# A nanobody against a Flavobacteriia ArsR-type protein

The target is an HTH arsR-type domain-containing protein from a Flavobacteriia bacterium.

Target sequence: MYKYTGLFKALSDETRLRILHILMVAEKELCACEFTDVLEVTTYNISKHIKILKNANLIAERKEGRWVYYSIKTNKANFHNYIQKAILEMENAQLKKDIKELGERLKLRIDETCPVGVQKGHLKSKSGIKCC

Starting nanobody, numbered sequentially along the chain: QVQLVESGGGLVQPGGSLRLSCAASGFTLGNYAMSWVRQAPGEGFEWVSSIFRKGYTYDGDSAKGRFTTSRDDAKNTLYLQMSNLQPEDTGVYYCATPKGGGYRAGKYSWGQGTQVTVSS

Structure prediction before any mutation:
């Protein structure tokens, strides 16, 4: 029973639901600075939420150089697939804004697989170009 | 089994238009994010545009507002409407999806591509 209550506790947060939603909508890996720009949440708070989602097995992590990428964790279990479908079906004004901001942010990638640390400046919590 | 087939390429003069098609089989393409990617002769791959699972489209700098991505769910087909084509748009155009591979770029499923040639 504990794994199910832990999962629902991990989902019981606005920012964590928004993180999962944009990952599912885009169907691609994202880095912490992309979450920061899109959701307008500091890199510190993004890192805390990412840790919770990772520990709940909702997202996967991949390291490449100094960059860390996050994606929806694939799972064979129907329970997790139903949860992912339910999250994808959420709709409100904030989630629509998140999708638009995601599209604008992804235009800054030099190639589809390698964001090069270019960010909108008003959300940077540290010097310039990097956020991971 | 995921299969993507691009078509609609050809030879066109500068300023011309083409509409590319990407017919999908083995899955419902409307349930997945989709992208257009191109490769010029002797160059690497360049992302052109994408459509999210919820239908929102976004374009790269290469499109320069000249290209429109759309989807016809009834035909299970992705489109790229290209206008005001220039010689630098010459290349092979591919459609791609994470379906069948995963969310990493190297795991995407790709079509065979369709050639676009822009010359006077």
């Amino acid at each position: 029973m504990y794994k199910y209550t832990g999962l629902f506790k991990a989902l019981s947060d606005e920012t964590r639901l928004r993180i999962l939603h944009i990952l599912m909508v885009a169907e691609k890996e994202l880095c912490a600075c992309e979450f920061t720009d899109v959701l307008e949440v500091t890199t510190y708070n993004i890192s805390k939420h990412i840790k919770i989602l990772k520990n709940a097995n909702l997202i996967a992590e991949r390291k490449e150089g100094r960059w860390v990428y996050y994606s929806i964790k694939t799972n064979k279990a129907n329970f997790h697939n139903y949860i992912q479908k339910a999250i994808l079906e959420m709709e409100n004004a904030q989630l629509k804004k998140d999708i638009k901001e995601l599209g604008e942010r992804l235009k800054l990638r030099i190639d589809e697989t390698c964001p090069v640390g270019v960010q909108k400046g008003h959300l940077k919590s540290k010097s310039g170009i990097k956020c991971c | 089994q995921v299969q993507l087939v691009e078509s609609g390429g050809g030879l066109v003069q500068p300023g011309g238009s083409l509409r590319l098609s990407c017919a999908a089989s083995g899955f419902t393409l409307g349930n997945y994010a989709m992208s257009w990617v191109r490769q010029a002769p002797g160059e690497g791959f360049e992302w052109v545009s994408s459509i999210f699972r919820k239908g929102y489209t976004y374009d790269g700098d290469s499109a320069k507002g000249r290209f429109t991505t759309s989807r016809d769910d009834a035909k299970n087909t992705l489109y790229l409407q290209m206008s005001n084509l220039q010689p630098e748009d010459t290349g092979v155009y591919y459609c791609a999806t994470p379906k069948g591979g995963g969310y990493r770029a190297g795991k995407y499923s790709w079509g065979q591509g369709t050639q676009v040639t822009v010359s006077s």

All structures and outcomes here are computed predictions, and none has been tested experimentally.

## The binding loops and target E27

The first candidate is Y32K/Y58L/R104Y/A105G. In the starting binder, Y32 rests on target E27 and Y58 on the helix bearing G103, L106 and K107. Binder R104 lies against target E29 and the like-charged R62, while A105 touches T113. The candidate is predicted to bind far worse than the start. No reliable pose emerges, and the loss cannot be assigned to any one substitution.

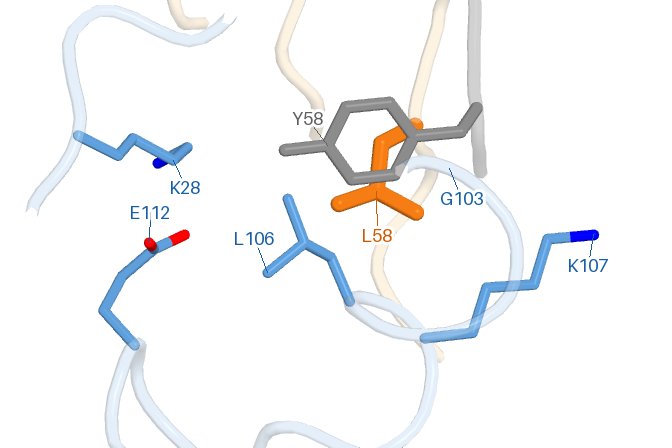
Y58L near target G103, L106 and K107, with the old side chain gray, the new one orange and target residues blue. Only one of the repeated predictions is pictured each time, with dashes for its possible hydrogen bonds; only those that persist from model to model count as bonds in the text.

Y32T alone replaces the CDR1 ring that lies against target E27. The modelled interaction gets stronger, making this the best design so far. T32 hydrogen-bonds to E27, and binder A105 now touches target E112. The threonine hydroxyl probably suits the carboxylate better than simple packing by a ring.

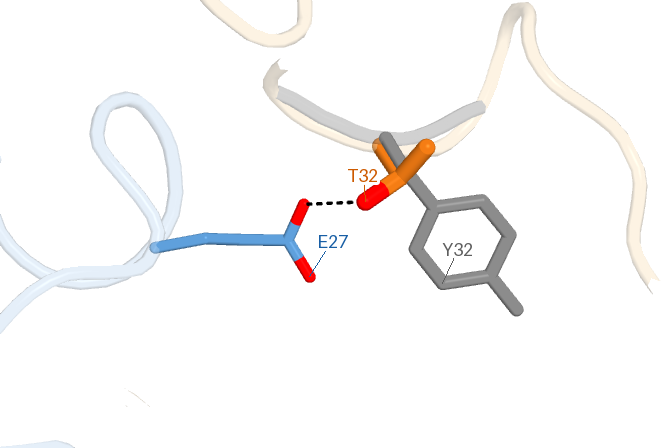
Y32T beside target E27.

## CDR2 and the target helices

T32F/F52L/Y58E/Y103F changes the new hydrogen-bond donor along with several aromatic residues. Binder F52 covers target V25, A26, I99, L102, G103 and L106, and Y58 rests on G103 and L106. Binder Y103 touches target E27, K28 and S71 and pairs backbones with E29. This candidate scores far below the best design so far and has no dependable pose. Losing the T32 hydroxyl or putting a charge at 58 could each contribute.

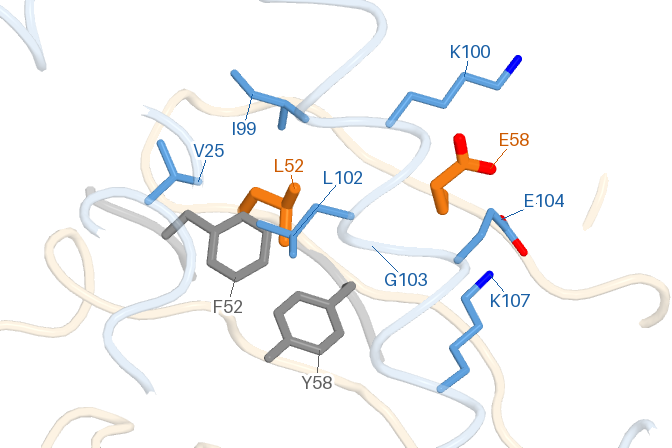
F52L and Y58E near target V25, I99, L102, G103 and K107.

In Y58M/D59N/R104Y, the binder gives up the tyrosine on target G103 and L106, an aspartate that grazes K107, and the arginine beside E29 and R62. Predicted binding is much worse, with no settled pose. Removing the like-charge pairing with R62 looks attractive, but any benefit is hidden in this combination.

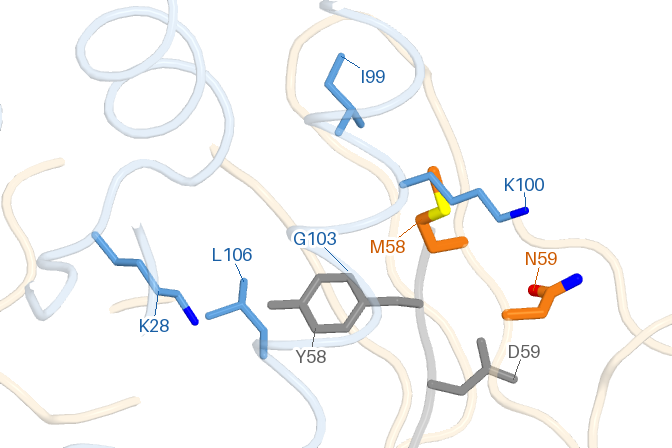
Y58M and D59N with target K100, G103 and L106.

Next comes Y56F/P98N/A105T. Binder Y56 lies against target I99 and K100, P98 against E27, and A105 against E112. The modelled interaction gets much weaker and the pose shifts. F56 keeps I99 but loses K100, N98 still touches E27, and T105 has no lasting contact. Binder R104 also leaves target R62. The tyrosine hydroxyl may suit the polar edge of the helix, though its removal is not tested alone.

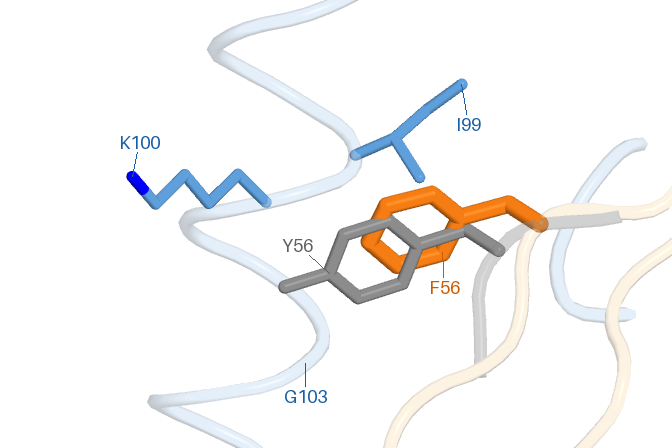
Y56F beside target I99, K100 and G103.

Y58D changes only the binder ring lying on target G103 and L106. It is predicted to bind far worse, and no convincing pose remains. Glycine leaves an open spot on a helix that a broad ring can cover. Aspartate is probably too short and too strongly hydrated to do so, even with target K107 nearby.

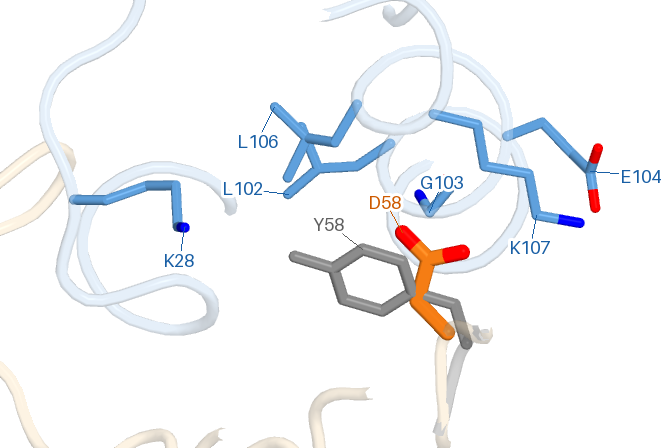
Y58D, laid onto the earlier design's pose, near target G103, L106 and K107.

K54Y replaces a binder lysine that packs against target V25 and L88 and hydrogen-bonds to H21 and the backbones of L88 and M90. The candidate scores far below the best design so far, without a trustworthy pose. Lysine combines a slender nonpolar stem with a tip that can donate several hydrogen bonds, an arrangement that a rigid tyrosine probably cannot reproduce.

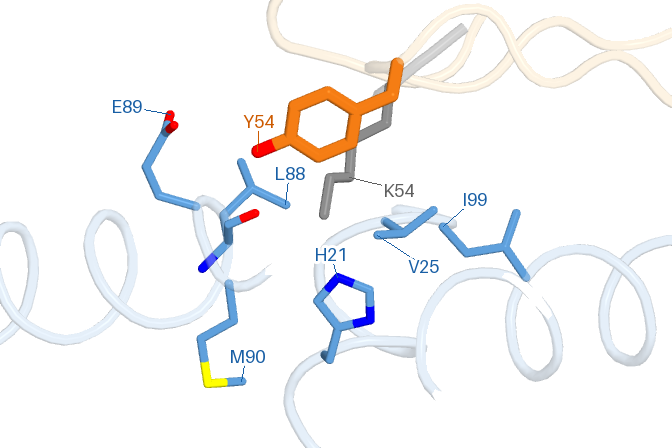
K54Y, laid onto the earlier design's pose, among target H21, V25, L88 and M90.

## The acidic loop and the neighboring nonpolar patch

T32R/F52L/G102D/K107L alters the hydrogen-bond partner of target E27 and the ring covering the patch around V25 and L102. Binder G102 and K107 have no regular target contact. This candidate is predicted to bind better and becomes the best design so far.

R32 packs against E27 and forms a salt bridge with it, L52 keeps just V25 and L102, and D102 and L107 make no steady contact. Binder Y56 reaches target G103, and binder Y103 gains a hydrogen bond to E27 while leaving S71. Binder A105 leaves E112, and R104 no longer brings its charge close to R62. Better pairing with E27 is a plausible cause, but no substitution is isolated. Since F52L also appears in a much weaker candidate, leucine need not be an improvement in itself.

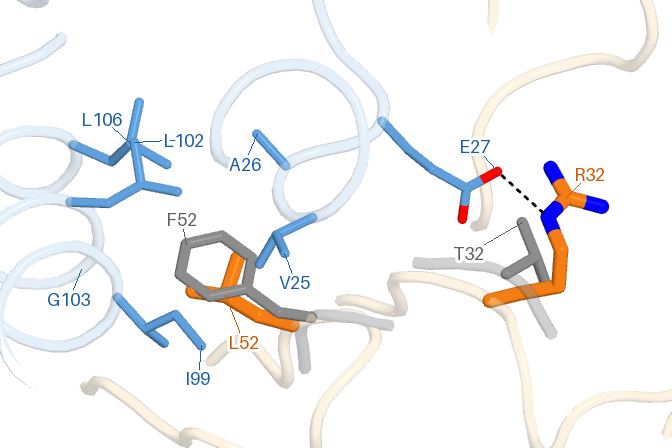
F52L and T32R with target V25, E27 and L102.

A33S/Y58H/R104Y acts on binder A33, whose backbone hydrogen-bonds to target E27, on Y58, which covers G103, L106 and K107, and on R104, which touches R62. The modelled interaction is far weaker, with no reliable pose. The smaller, more polar histidine may cover the helix poorly. R104Y has always come with a change at 58, so its own effect is unknown.

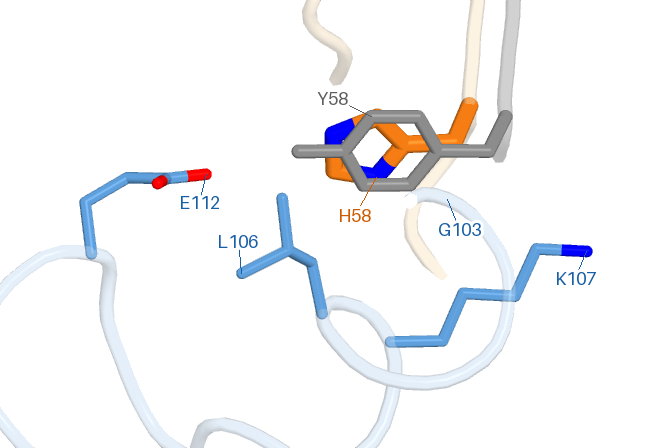
Y58H near target G103, L106 and K107.

In R53L/Y58F/P98N/A105Y, the most connected residue changed is binder R53. It forms a salt bridge with target E27, packs on V25 and E27, and hydrogen-bonds to the backbones of M24 and V25. Binder Y58 lies on the helix, P98 touches E27, and the backbone of A105 bonds to E29. Predicted binding is far worse and the pose is unresolved. Leucine cannot supply arginine's charge or side-chain hydrogen bonds, a likely cost among several.

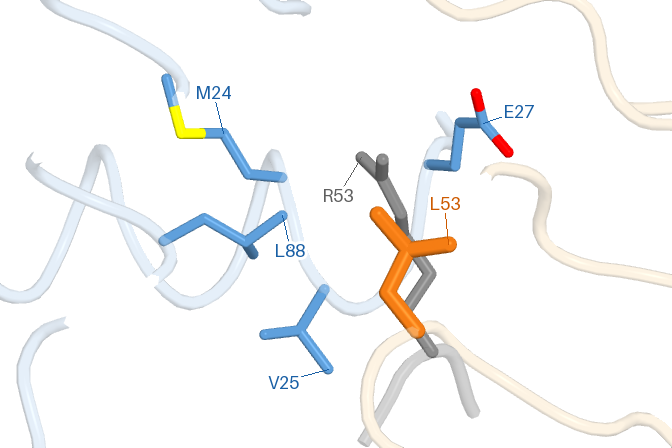
R53L among target M24, V25, E27 and L88.

## CDR3 and the rim around target E29

L29V/G100I/A105G changes binder L29 and G100, neither in steady contact with the target, and A105, with its backbone bond to target E29. The candidate scores above the best design so far and takes its place. V29 and I100 remain without steady contacts, G105 keeps the bond, and binder Y103 loses its contact with target K28. The contacts do not explain the gain, which might come from loop shape. A105G also belongs to the much weaker first candidate, so it guarantees nothing alone.

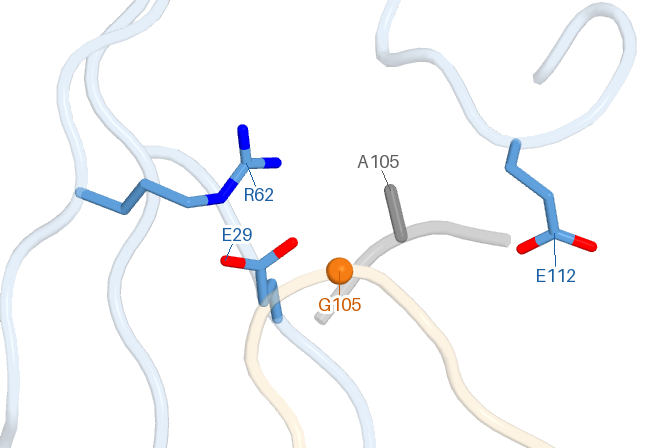
A105G near target E29, R62 and E112.

## Side chains around target V25 and E27

N31I/A33G/L52F/R53K alters binder N31, which brushes target E27, and A33, which packs and bonds there. It also changes L52 on V25 and L102, and R53 with its links to M24, V25 and E27. The modelled interaction gets much weaker, and the binder moves.

I31 has no steady contact, G33 keeps only the backbone bond, and F52 spreads over the nonpolar patch again. K53 keeps the salt bridge and touches target L88, but loses the bonds to M24 and V25. Binder R32 leaves E27, K54 leaves V25, and R104 again brings its charge near target R62. Positive charge alone may therefore be insufficient at 53, and wider coverage at 52 does not rescue the combination.

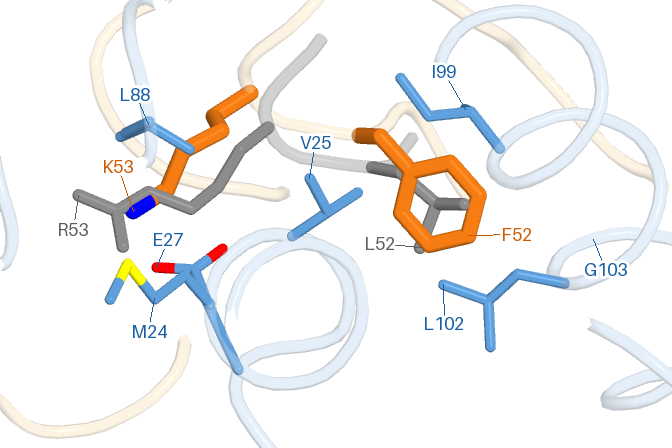
L52F and R53K with target M24, V25, E27, L88 and L102.

A33R/Y56F/Y58F/P98R replaces binder A33 and P98, both against target E27, and the CDR2 tyrosines. Y56 touches target I99, K100 and G103 and hydrogen-bonds to E104, while Y58 covers G103, L106 and K107. This candidate is predicted to bind far worse, in a shifted pose.

R33 adds a bond to the backbone of target A26, but R98 sits near the like-charged K28. F56 retains only I99, and F58 loses L106. Despite new contacts from binder W47 and Y103, L52 leaves target L102 and R53 loses its backbone pairing with V25. Crowding, repulsion and the missing hydroxyls may all contribute.

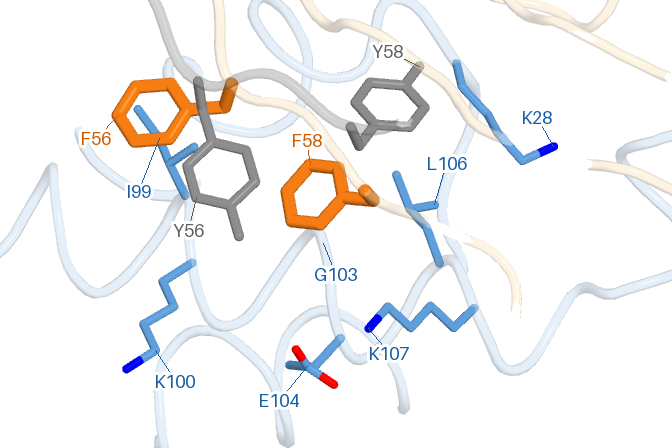
Y58F and Y56F along target I99, K100, G103, E104, L106 and K107.

## Where CDR1 and CDR3 meet the target

R32W/D102N/Y103F/G105V changes the salt bridge from binder 32 to target E27, along with part of CDR3. Binder D102 grazes target T74, Y103 hydrogen-bonds to E27 and packs on E27, I72 and T74, and G105 bonds to E29 through its backbone. The candidate scores far below the best design so far.

W32 and F103 still touch E27, but without the salt bridge or hydrogen bond. F103 now meets target K28, E29 and S71, and V105 adds packing on E29, Y69 and E112. Binder N102 has no steady contact, and G101 loses its backbone bond to T74. The added packing apparently cannot replace the polar contacts.

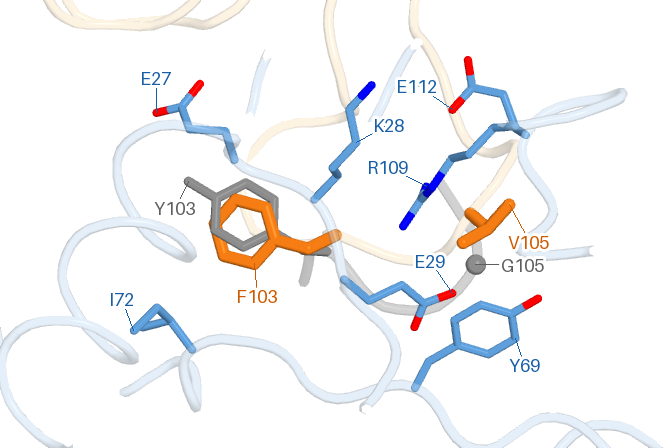
Y103F and G105V near target E27, E29, Y69, I72 and E112.

R32N/A33S/Y108L replaces binder R32 and A33 at target E27, together with Y108, which lightly touches K28 and E112. Predicted binding is much worse. S33 adds a hydrogen bond to E27, but N32 hardly reaches it and L108 makes no lasting contact. Binder Y103 trades its bond to E27 for a backbone pairing with E29, and G105 loses its bond to E29. The new serine bond seems too little compensation.

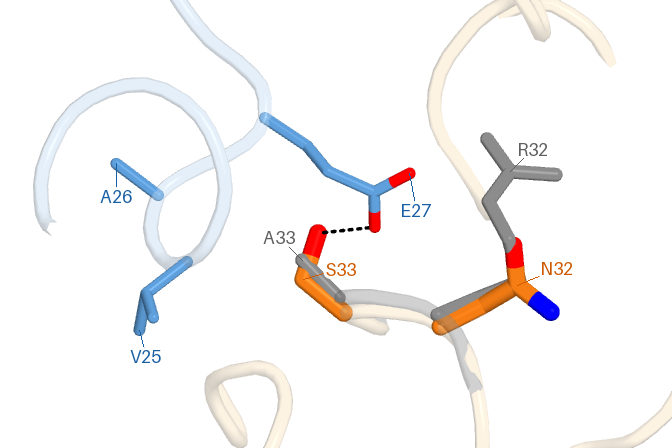
A33S and R32N beside target V25, A26 and E27.

L52I/G101F/G105A changes the binder leucine on target V25 and L102, and the glycines whose backbones bond to T74 and E29. The modelled interaction gets far weaker, leaving no credible pose. Earlier best designs tolerate alanine at 105, so suspicion falls more on isoleucine's branching or the bulk of F101, though neither is tested alone.

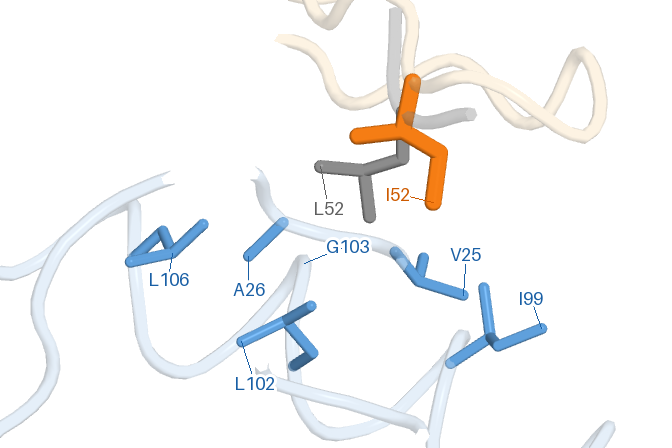
L52I near target V25, I99, L102 and L106.

## What the target asks of a binder

The best design overall carries L29V/Y32R/F52L/G100I/G102D/A105G/K107L relative to the start. It is predicted to bind far better than the starting nanobody, with a confidently modelled interface.

Final sequence: QVQLVESGGGLVQPGGSLRLSCAASGFTVGNRAMSWVRQAPGEGFEWVSSILRKGYTYDGDSAKGRFTTSRDDAKNTLYLQMSNLQPEDTGVYYCATPKIGDYRGGLYSWGQGTQVTVSS

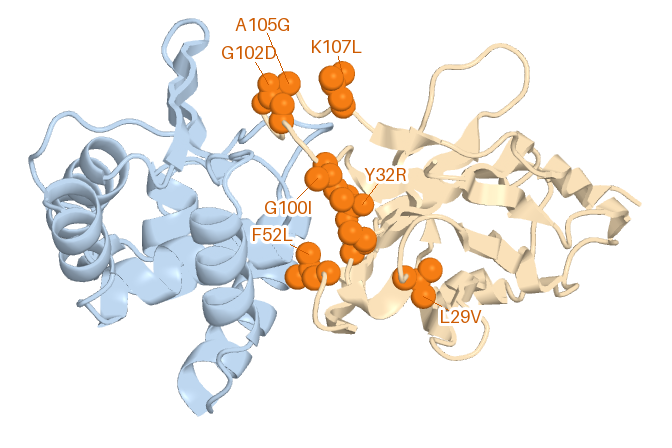
The final complex, with the target pale blue, the binder pale orange and side chains that differ from the start as orange spheres.

The predictions favor surrounding target E27 with positive charges and hydrogen-bond donors: arginines at binder 32 and 53, the backbone of a small residue at 33, and tyrosine at 103. In CDR2, they favor leucine or phenylalanine at 52 on target V25 and L102, lysine at 54 reaching H21 and the backbones of L88 and M90, and tyrosines at 56 and 58 along the helix from I99 to K107. In CDR3, glycines at 101 and 105 provide backbone bonds to target T74 and E29.

The clearest substitutions to avoid are Y58D and K54Y, each predicted to be very damaging alone. Combined substitutions argue more tentatively against any other replacement of Y58, removing the hydroxyls at binder 56 and 103, replacing R53, or placing a positive charge at 98 near target K28. The predictions favor preserving this polar network over adding packing at its expense.